# Side-chain swaps in a nanobody against a DUF1871 family protein

The target was a DUF1871 family protein from Clostridium jeddahense.

Target sequence: MKICLDHKMIFKNIKPIIDNWDPIDLLPYSPNDEYDNETSRIANQVEGKSADELAQIVFDVFSSSFNHGVFQKSLNECRMIALKILTTLSMI

Starting nanobody, numbered sequentially along the chain: QVQLVETGGGLVQAGGSLRLSCATSGFSVRLYAMGWYRQAPGKERELVASIFRRGTIYYADSVKGRFTISRDNAKNTISLEMNSLKPDDTAVYYCNILPVRIGATVNWGQGTQVTVSS

Predicted complex (target, then binder):
């Protein structure tokens, strides 16, 4: 089954997952759009990815935005987030 | 006005212990990620321990099992217990709010010197 999801639809569905995860422990003290840059970068790369590939994307996006020692989540935790993302997108 | 003052450094023999303290004012330590850094002569400053707002703690591999970071919200302080000290731990130690995003800047205090002799 081919479902053509545009960036806006993908972003809308990923954002609650990323914001609830809050891997830097910034919410609610930061604006609600704090992770929107990272969410958008993940959304741009999600199509056609396996859970392992998406886990690496999540890991790399956060590692490139936040200093060493600040983003400390493991690739395995990123895989759990990737699975949530893929499950959510499969339900649209 | 945000201020951080490091104390507790000194000269100690290898295998010894020290407790560093970071007195803060102008903000509440319970609301920020805080860290201890060190800088040895000729080396770049490195993060050695951090404590996040919700209590998650991280250590550099070089100090894991020997150093303990803690936070006292009532006193508005962060501490670093350093045990089993090695000559390689010799450095100026600094505390600060963690600069969260890449490219963020921070203002460093004077630090506290730790010297570990053989």

Every structure and outcome here was computed, and none has been tested by experiment.

## Step 1: p.Gly103Leu

The binder's Gly103, in CDR3, only grazed the target's Asn67. With leucine there, the modelled interaction got weaker. No reliable pose emerged, perhaps because the loop needed glycine's small size or backbone freedom.

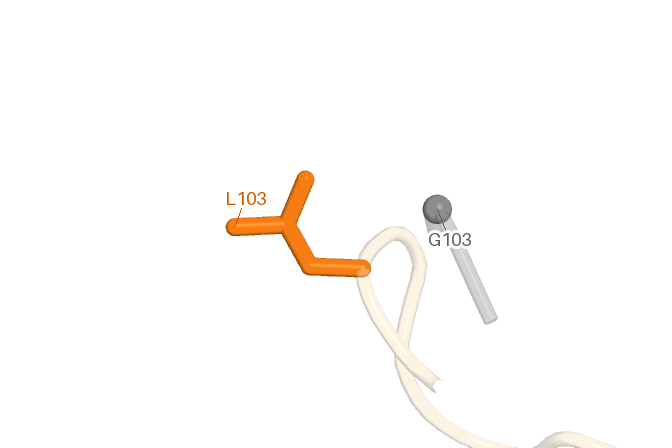
The p.Gly103Leu swap, with the old residue gray and the new one orange; target residues, blue in these close-ups, are too distant to appear. Only one of the repeated predictions is pictured each time, with dashes for its possible hydrogen bonds; the text goes by what most predictions agree on, which may be fewer bonds.

## Step 2: p.Tyr58Ser and p.Val100Leu

In CDR2, Tyr58 rested against the target's Gln72. In CDR3, Val100 packed against target residues Leu26 and Phe66 and made a backbone-to-backbone hydrogen bond with Asn67. The pair was predicted to be harmless, without displacing the baseline, the best design so far. Ser58 hardly reached Gln72, while Leu100 kept the backbone bond and traded Phe66 for Val70, so its hydrophobic role seemed preserved.

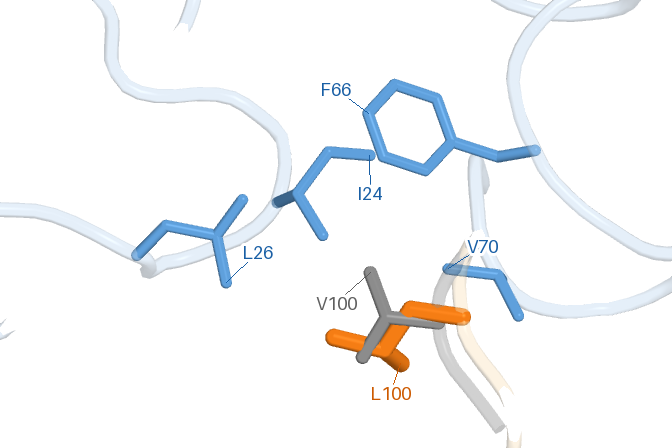
The p.Val100Leu swap beside target residues Ile24, Leu26, Phe66 and Val70.

## Step 3: p.Arg53Tyr and p.Val100Thr

CDR2's Arg53 formed a salt bridge with the target's Asp25, hydrogen-bonded to Asp25 and Leu27, and lay against Tyr29. It was swapped along with Val100, the contact for the target's Leu26 and Phe66. Together they proved harmful in the prediction, leaving no dependable pose. A bulky ring at 53 or a hydroxyl among hydrophobic neighbours at 100 could have been responsible.

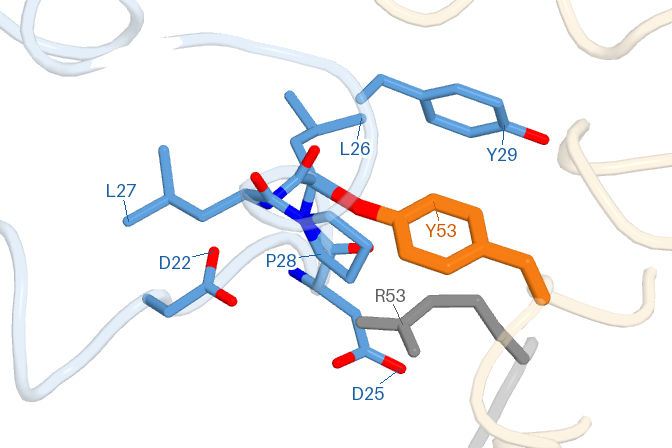
The p.Arg53Tyr swap near target residues Asp25, Leu26, Leu27 and Tyr29.

## Step 4: p.Tyr58His

This swap put a smaller ring where the binder's Tyr58 met the target's Gln72. The modelled interaction was essentially unchanged, and the baseline stayed. His58 kept the packing and added a hydrogen bond to Gln72, but the binder's Arg53 lost its salt bridge, possibly cancelling the gain.

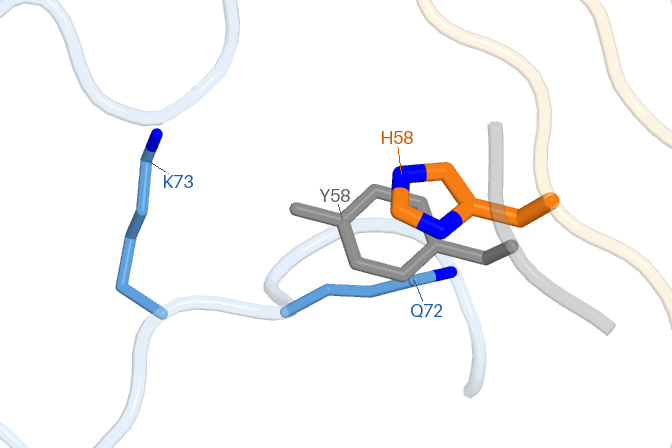
The p.Tyr58His swap with target residues Gln72 and Lys73.

## Step 5: p.Ser50Ala and p.Pro99Asp

Ser50 in CDR2 brushed the target's Gly69, and the backbone of Pro99 in CDR3 hydrogen-bonded to the target's Asn67. Changing both weakened the modelled interaction, and the pose became uncertain. Proline may have held the loop in shape, although the two swaps could not be separated.

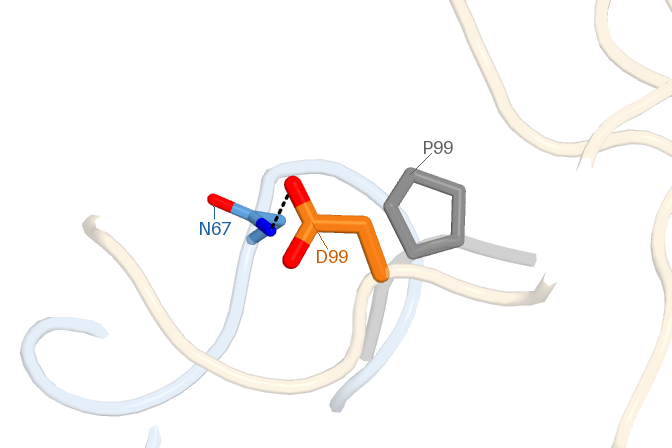
The p.Pro99Asp swap next to the target's Asn67.

## Step 6: p.Tyr58Arg and p.Gly103His

The binder's Tyr58 leaned on the target's Gln72, while Gly103 lightly touched Asn67. This combination was predicted to be harmful and gave no trustworthy placement. Adding bulk at 103 echoed step 1, but arginine may also have contributed.

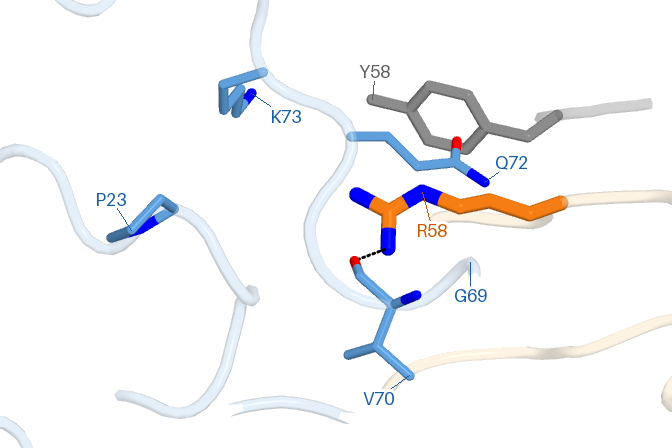
The p.Tyr58Arg swap with target residues Pro23, Gly69, Val70, Gln72 and Lys73.

## Step 7: p.Phe52Asn

Phe52 in CDR2 packed against the target's Val70. Asparagine made the modelled interaction weaker, with no convincing pose. A small polar amide was probably a poor substitute for a broad ring on this hydrophobic spot.

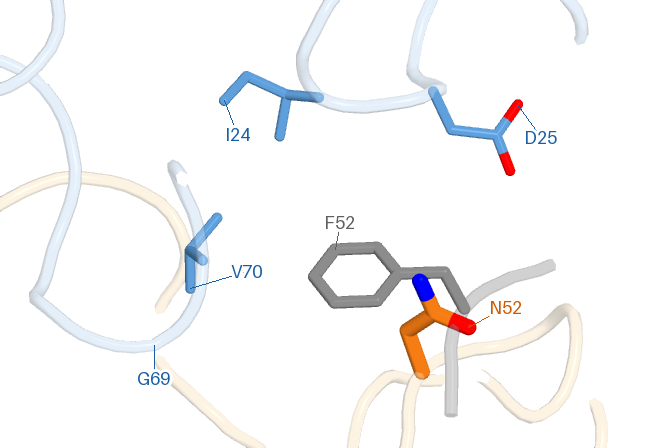
The p.Phe52Asn swap near target residues Ile24, Asp25, Gly69 and Val70.

## Step 8: p.Arg53Val

The binder's Arg53, with its salt bridge to the target's Asp25 and contacts with Leu27 and Tyr29, was now changed alone. The swap was predicted to be helpful and became the baseline. Val53 packed against Leu26 and Tyr29 and bonded backbone to backbone with Asp25. The binder's Phe52 also gained the target's Ile24 and Asp25, and its Arg30 hydrogen-bonded to Tyr29. A compact hydrophobic residue apparently let CDR2 sit more snugly, outweighing the lost charge.

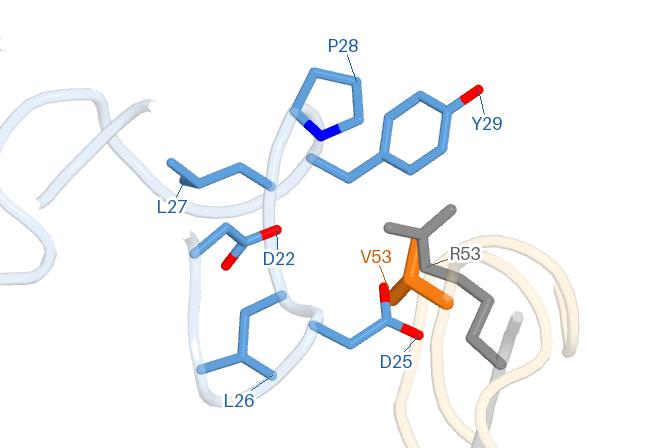
The p.Arg53Val swap among target residues Asp25, Leu26, Leu27 and Tyr29.

## Step 9: p.Thr56Ile

In the baseline, CDR2's Thr56 packed against the target's Asp25 and hydrogen-bonded to it through both backbone and side chain. The modelled interaction became much weaker with isoleucine, and no settled pose remained. The likely cause was replacing a hydroxyl with hydrocarbon beside a carboxylate.

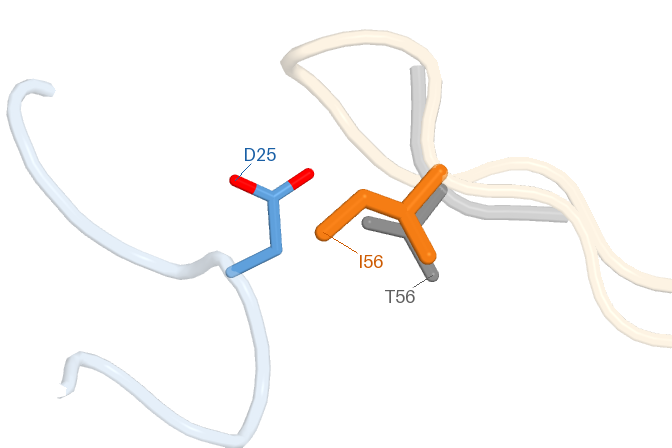
The p.Thr56Ile swap beside the target's Asp25.

## Step 10: p.Arg101Val

CDR3's Arg101 made salt bridges with the target's Glu34 and Glu38, lay against Phe66, and hydrogen-bonded to Glu34 and Asn67. Valine was predicted to be very harmful. The binder could not be placed reliably, presumably because a short, neutral side chain could not engage the glutamates.

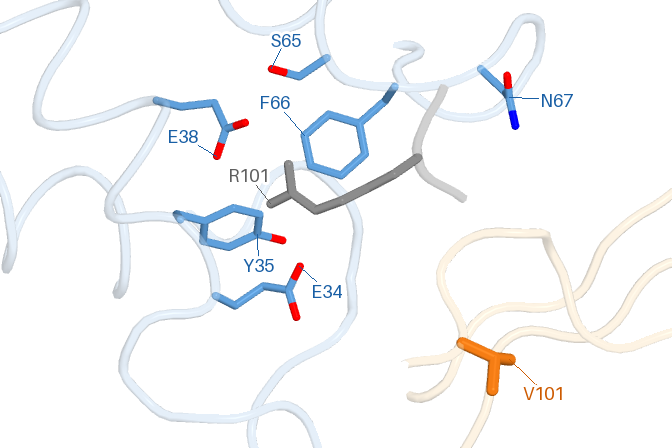
The p.Arg101Val variant laid onto the earlier design's pose, with target residues Glu34, Glu38, Phe66 and Asn67.

## Step 11: p.Val100Ala

The binder's Val100 now touched the target's Leu26, Phe66 and Val70. Trimming it to alanine left the modelled interaction far weaker. Ala100 kept Phe66 and the backbone bond to Asn67 but lost Leu26 and Val70, and the binder's Thr56 lost its hydrogen bonds to Asp25. Underfilling this hydrophobic patch seemed to loosen CDR2 as well.

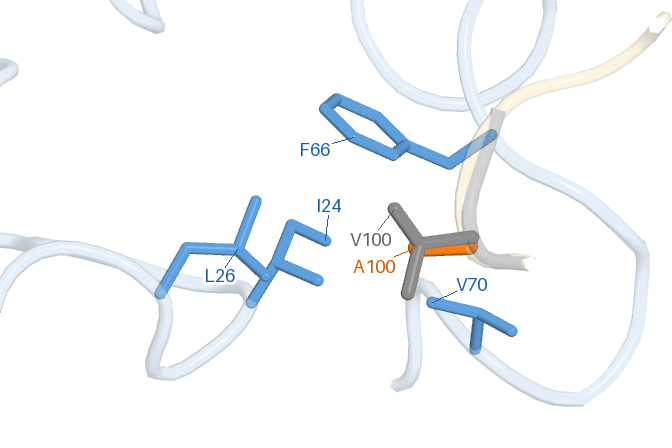
The p.Val100Ala swap with target residues Ile24, Leu26, Phe66 and Val70.

## Step 12: p.Ile57Phe

Ile57 in CDR2 had no consistent contact with the target. With phenylalanine the modelled interaction got stronger, and the swap joined p.Arg53Val in the baseline. The backbone of Phe57 hydrogen-bonded to the target's Gln72, and that of the binder's Gly55 to Asp25. The ring itself made no contact, so it may have acted by adjusting the loop.

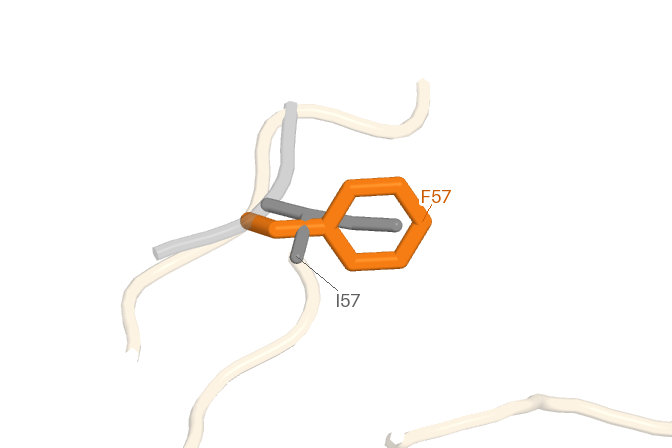
The p.Ile57Phe swap, with no target residue near enough to draw.

## Step 13: p.Val53Ser and p.Arg54Phe

The binder's Val53 packed against the target's Leu26 and Tyr29. Its neighbour Arg54 formed salt bridges with Asp22 and Asp25 and hydrogen-bonded to the Leu27 backbone. The prediction was severely harmful for this pair, with no credible pose. Losing hydrophobic packing, positive charge or both could explain it.

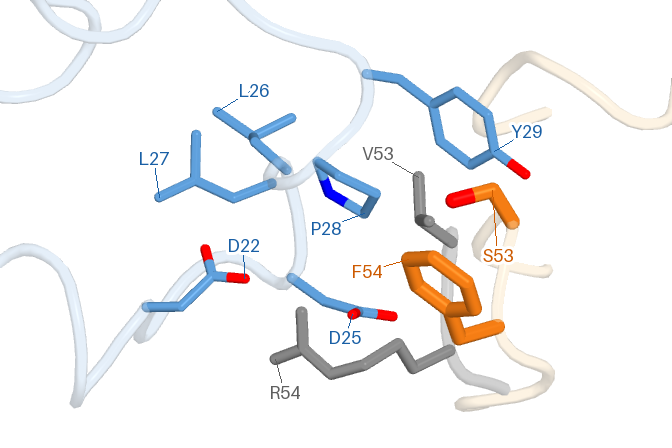
The p.Val53Ser and p.Arg54Phe swaps near target residues Asp22, Asp25, Leu26, Leu27 and Tyr29.

## Step 14: p.Leu31Tyr and p.Arg54Lys

CDR1's Leu31 lay against the target's Tyr29, while CDR2's Arg54 paired with Asp22 and Asp25. The two swaps strengthened the modelled interaction, and both entered the baseline. Tyr31 still met Tyr29, and Lys54 kept the salt bridges and the bond to Leu27. Aromatic packing or a better-fitting cation might have helped, but the nearly unchanged contacts did not explain the gain.

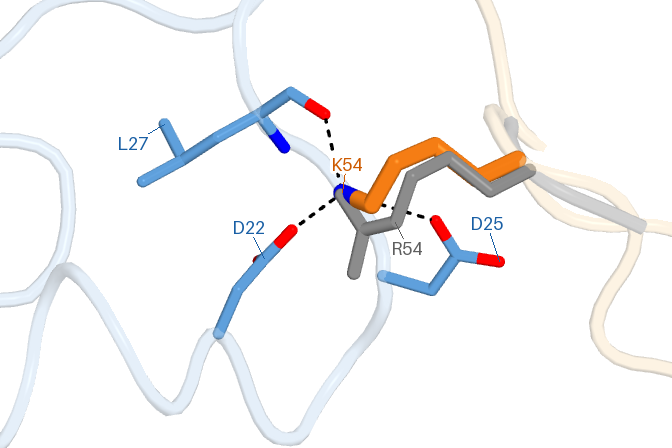
The p.Arg54Lys swap with target residues Asp22, Asp25 and Leu27.

## Step 15: p.Phe52Val and p.Val100Ile

The binder's Phe52 covered the target's Ile24, Asp25 and Val70, and Val100 touched Leu26, Phe66 and Val70. After these swaps the modelled interaction was much weaker. Val52 only skimmed Gly69, Ile100 lost Val70, and the binder's Tyr31 and Val53 lost contacts too. Given step 7, removing the ring was the likelier cause, although isoleucine was never tested alone.

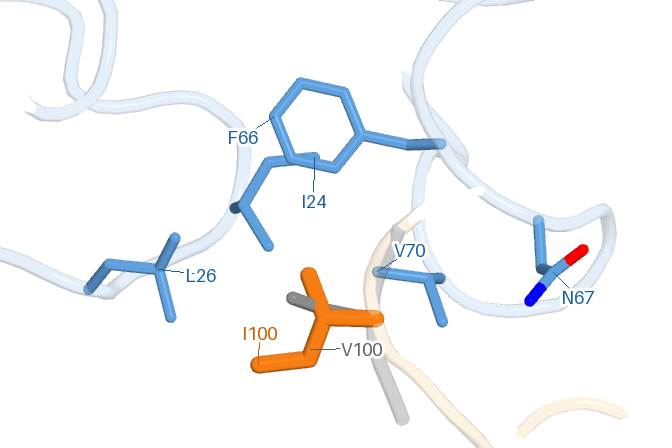
The p.Val100Ile swap among target residues Ile24, Leu26, Phe66, Asn67 and Val70.

## Step 16: p.Tyr58Leu

By now the binder's Tyr58 hydrogen-bonded to the target's His68 and packed against Gly69 and Gln72. Leucine was predicted to be strongly harmful. It retained only Gln72, and the binder's Phe57 lost its backbone bond to that residue. Serine and histidine had been tolerated when tyrosine did less, so this position may have grown more demanding as the baseline changed.

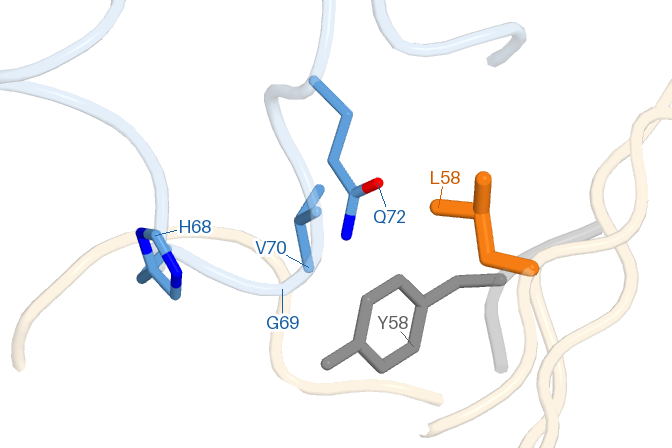
The p.Tyr58Leu swap with target residues His68, Gly69, Val70 and Gln72.

## Step 17: p.Arg101Thr

Threonine replaced the binder's Arg101, still paired with the target's Glu34 and Glu38. The modelled interaction weakened sharply, and no reliable pose survived. Taken with step 10, this suggested that polarity could not stand in for length and positive charge.

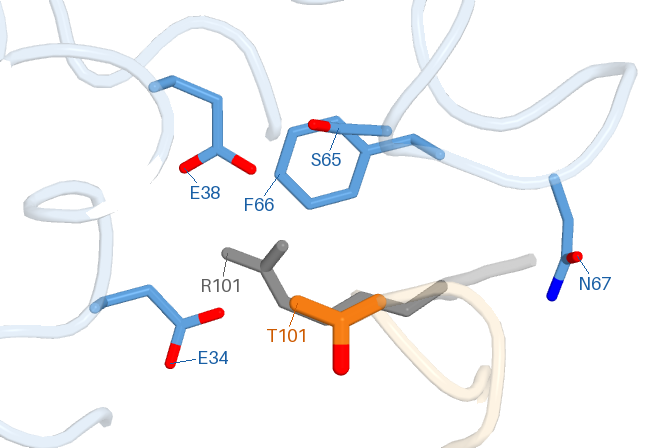
The p.Arg101Thr swap near target residues Glu34, Glu38, Phe66 and Asn67.

## Step 18: p.Thr56Tyr and p.Tyr58Gln

The binder's Thr56 hydrogen-bonded to the target's Asp25, while Tyr58 engaged His68, Gly69 and Gln72. Swapping both was predicted to be very harmful and left the pose unresolved. Tyrosine probably held its hydroxyl too far out to mimic threonine, and glutamine lacked a ring; either could have mattered.

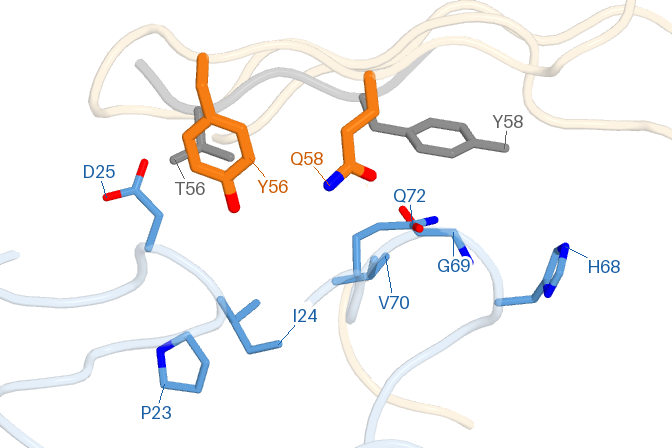
The p.Thr56Tyr and p.Tyr58Gln swaps with target residues Asp25, His68, Gly69 and Gln72.

## The final design and what the target wants

The best design was the baseline from step 14, carrying p.Leu31Tyr, p.Arg53Val, p.Arg54Lys and p.Ile57Phe. Its modelled interaction was far stronger than the starting nanobody's, and its interface was predicted with confidence.

Final sequence: QVQLVETGGGLVQAGGSLRLSCATSGFSVRYYAMGWYRQAPGKERELVASIFVKGTFYYADSVKGRFTISRDNAKNTISLEMNSLKPDDTAVYYCNILPVRIGATVNWGQGTQVTVSS

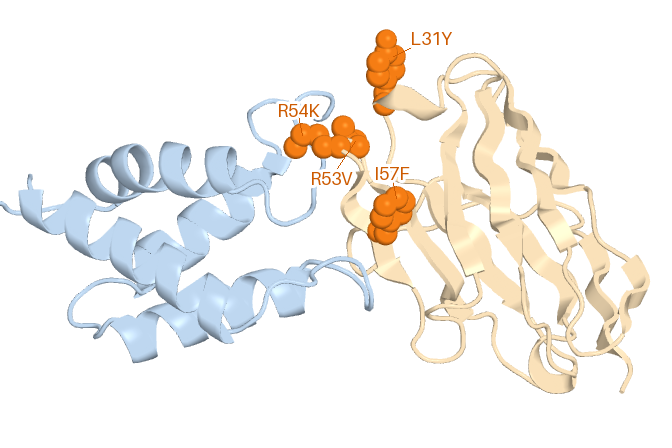
The final complex, with the target pale blue, the binder pale orange and side chains that differ from the start as orange spheres.

The predictions favored a binder with positive charge at two acidic sites: lysine or arginine at 54 for the target's Asp22 and Asp25, and arginine at 101 for Glu34 and Glu38. Between them, they favored hydrophobic cover for the target's Ile24, Leu26, Tyr29, Phe66 and Val70, supplied by a ring at 52, a compact valine at 53 and a valine-sized or perhaps leucine-sized residue at 100.

Hydrogen bonds completed the modelled interface, from the binder's Thr56 to Asp25, from Tyr58 to His68, and from the backbone of CDR3 residues 99 to 102 to the target's Ser65 and Asn67. Phenylalanine was favored at 57, apparently indirectly, and tyrosine at 31 only in company with Lys54.

The predictions argued against shrinking the binder's residue 52 or 100, removing the charge at 101, replacing the small hydroxyl side chain at 56, adding bulk at 103, or giving up Tyr58 once it reached the target's His68.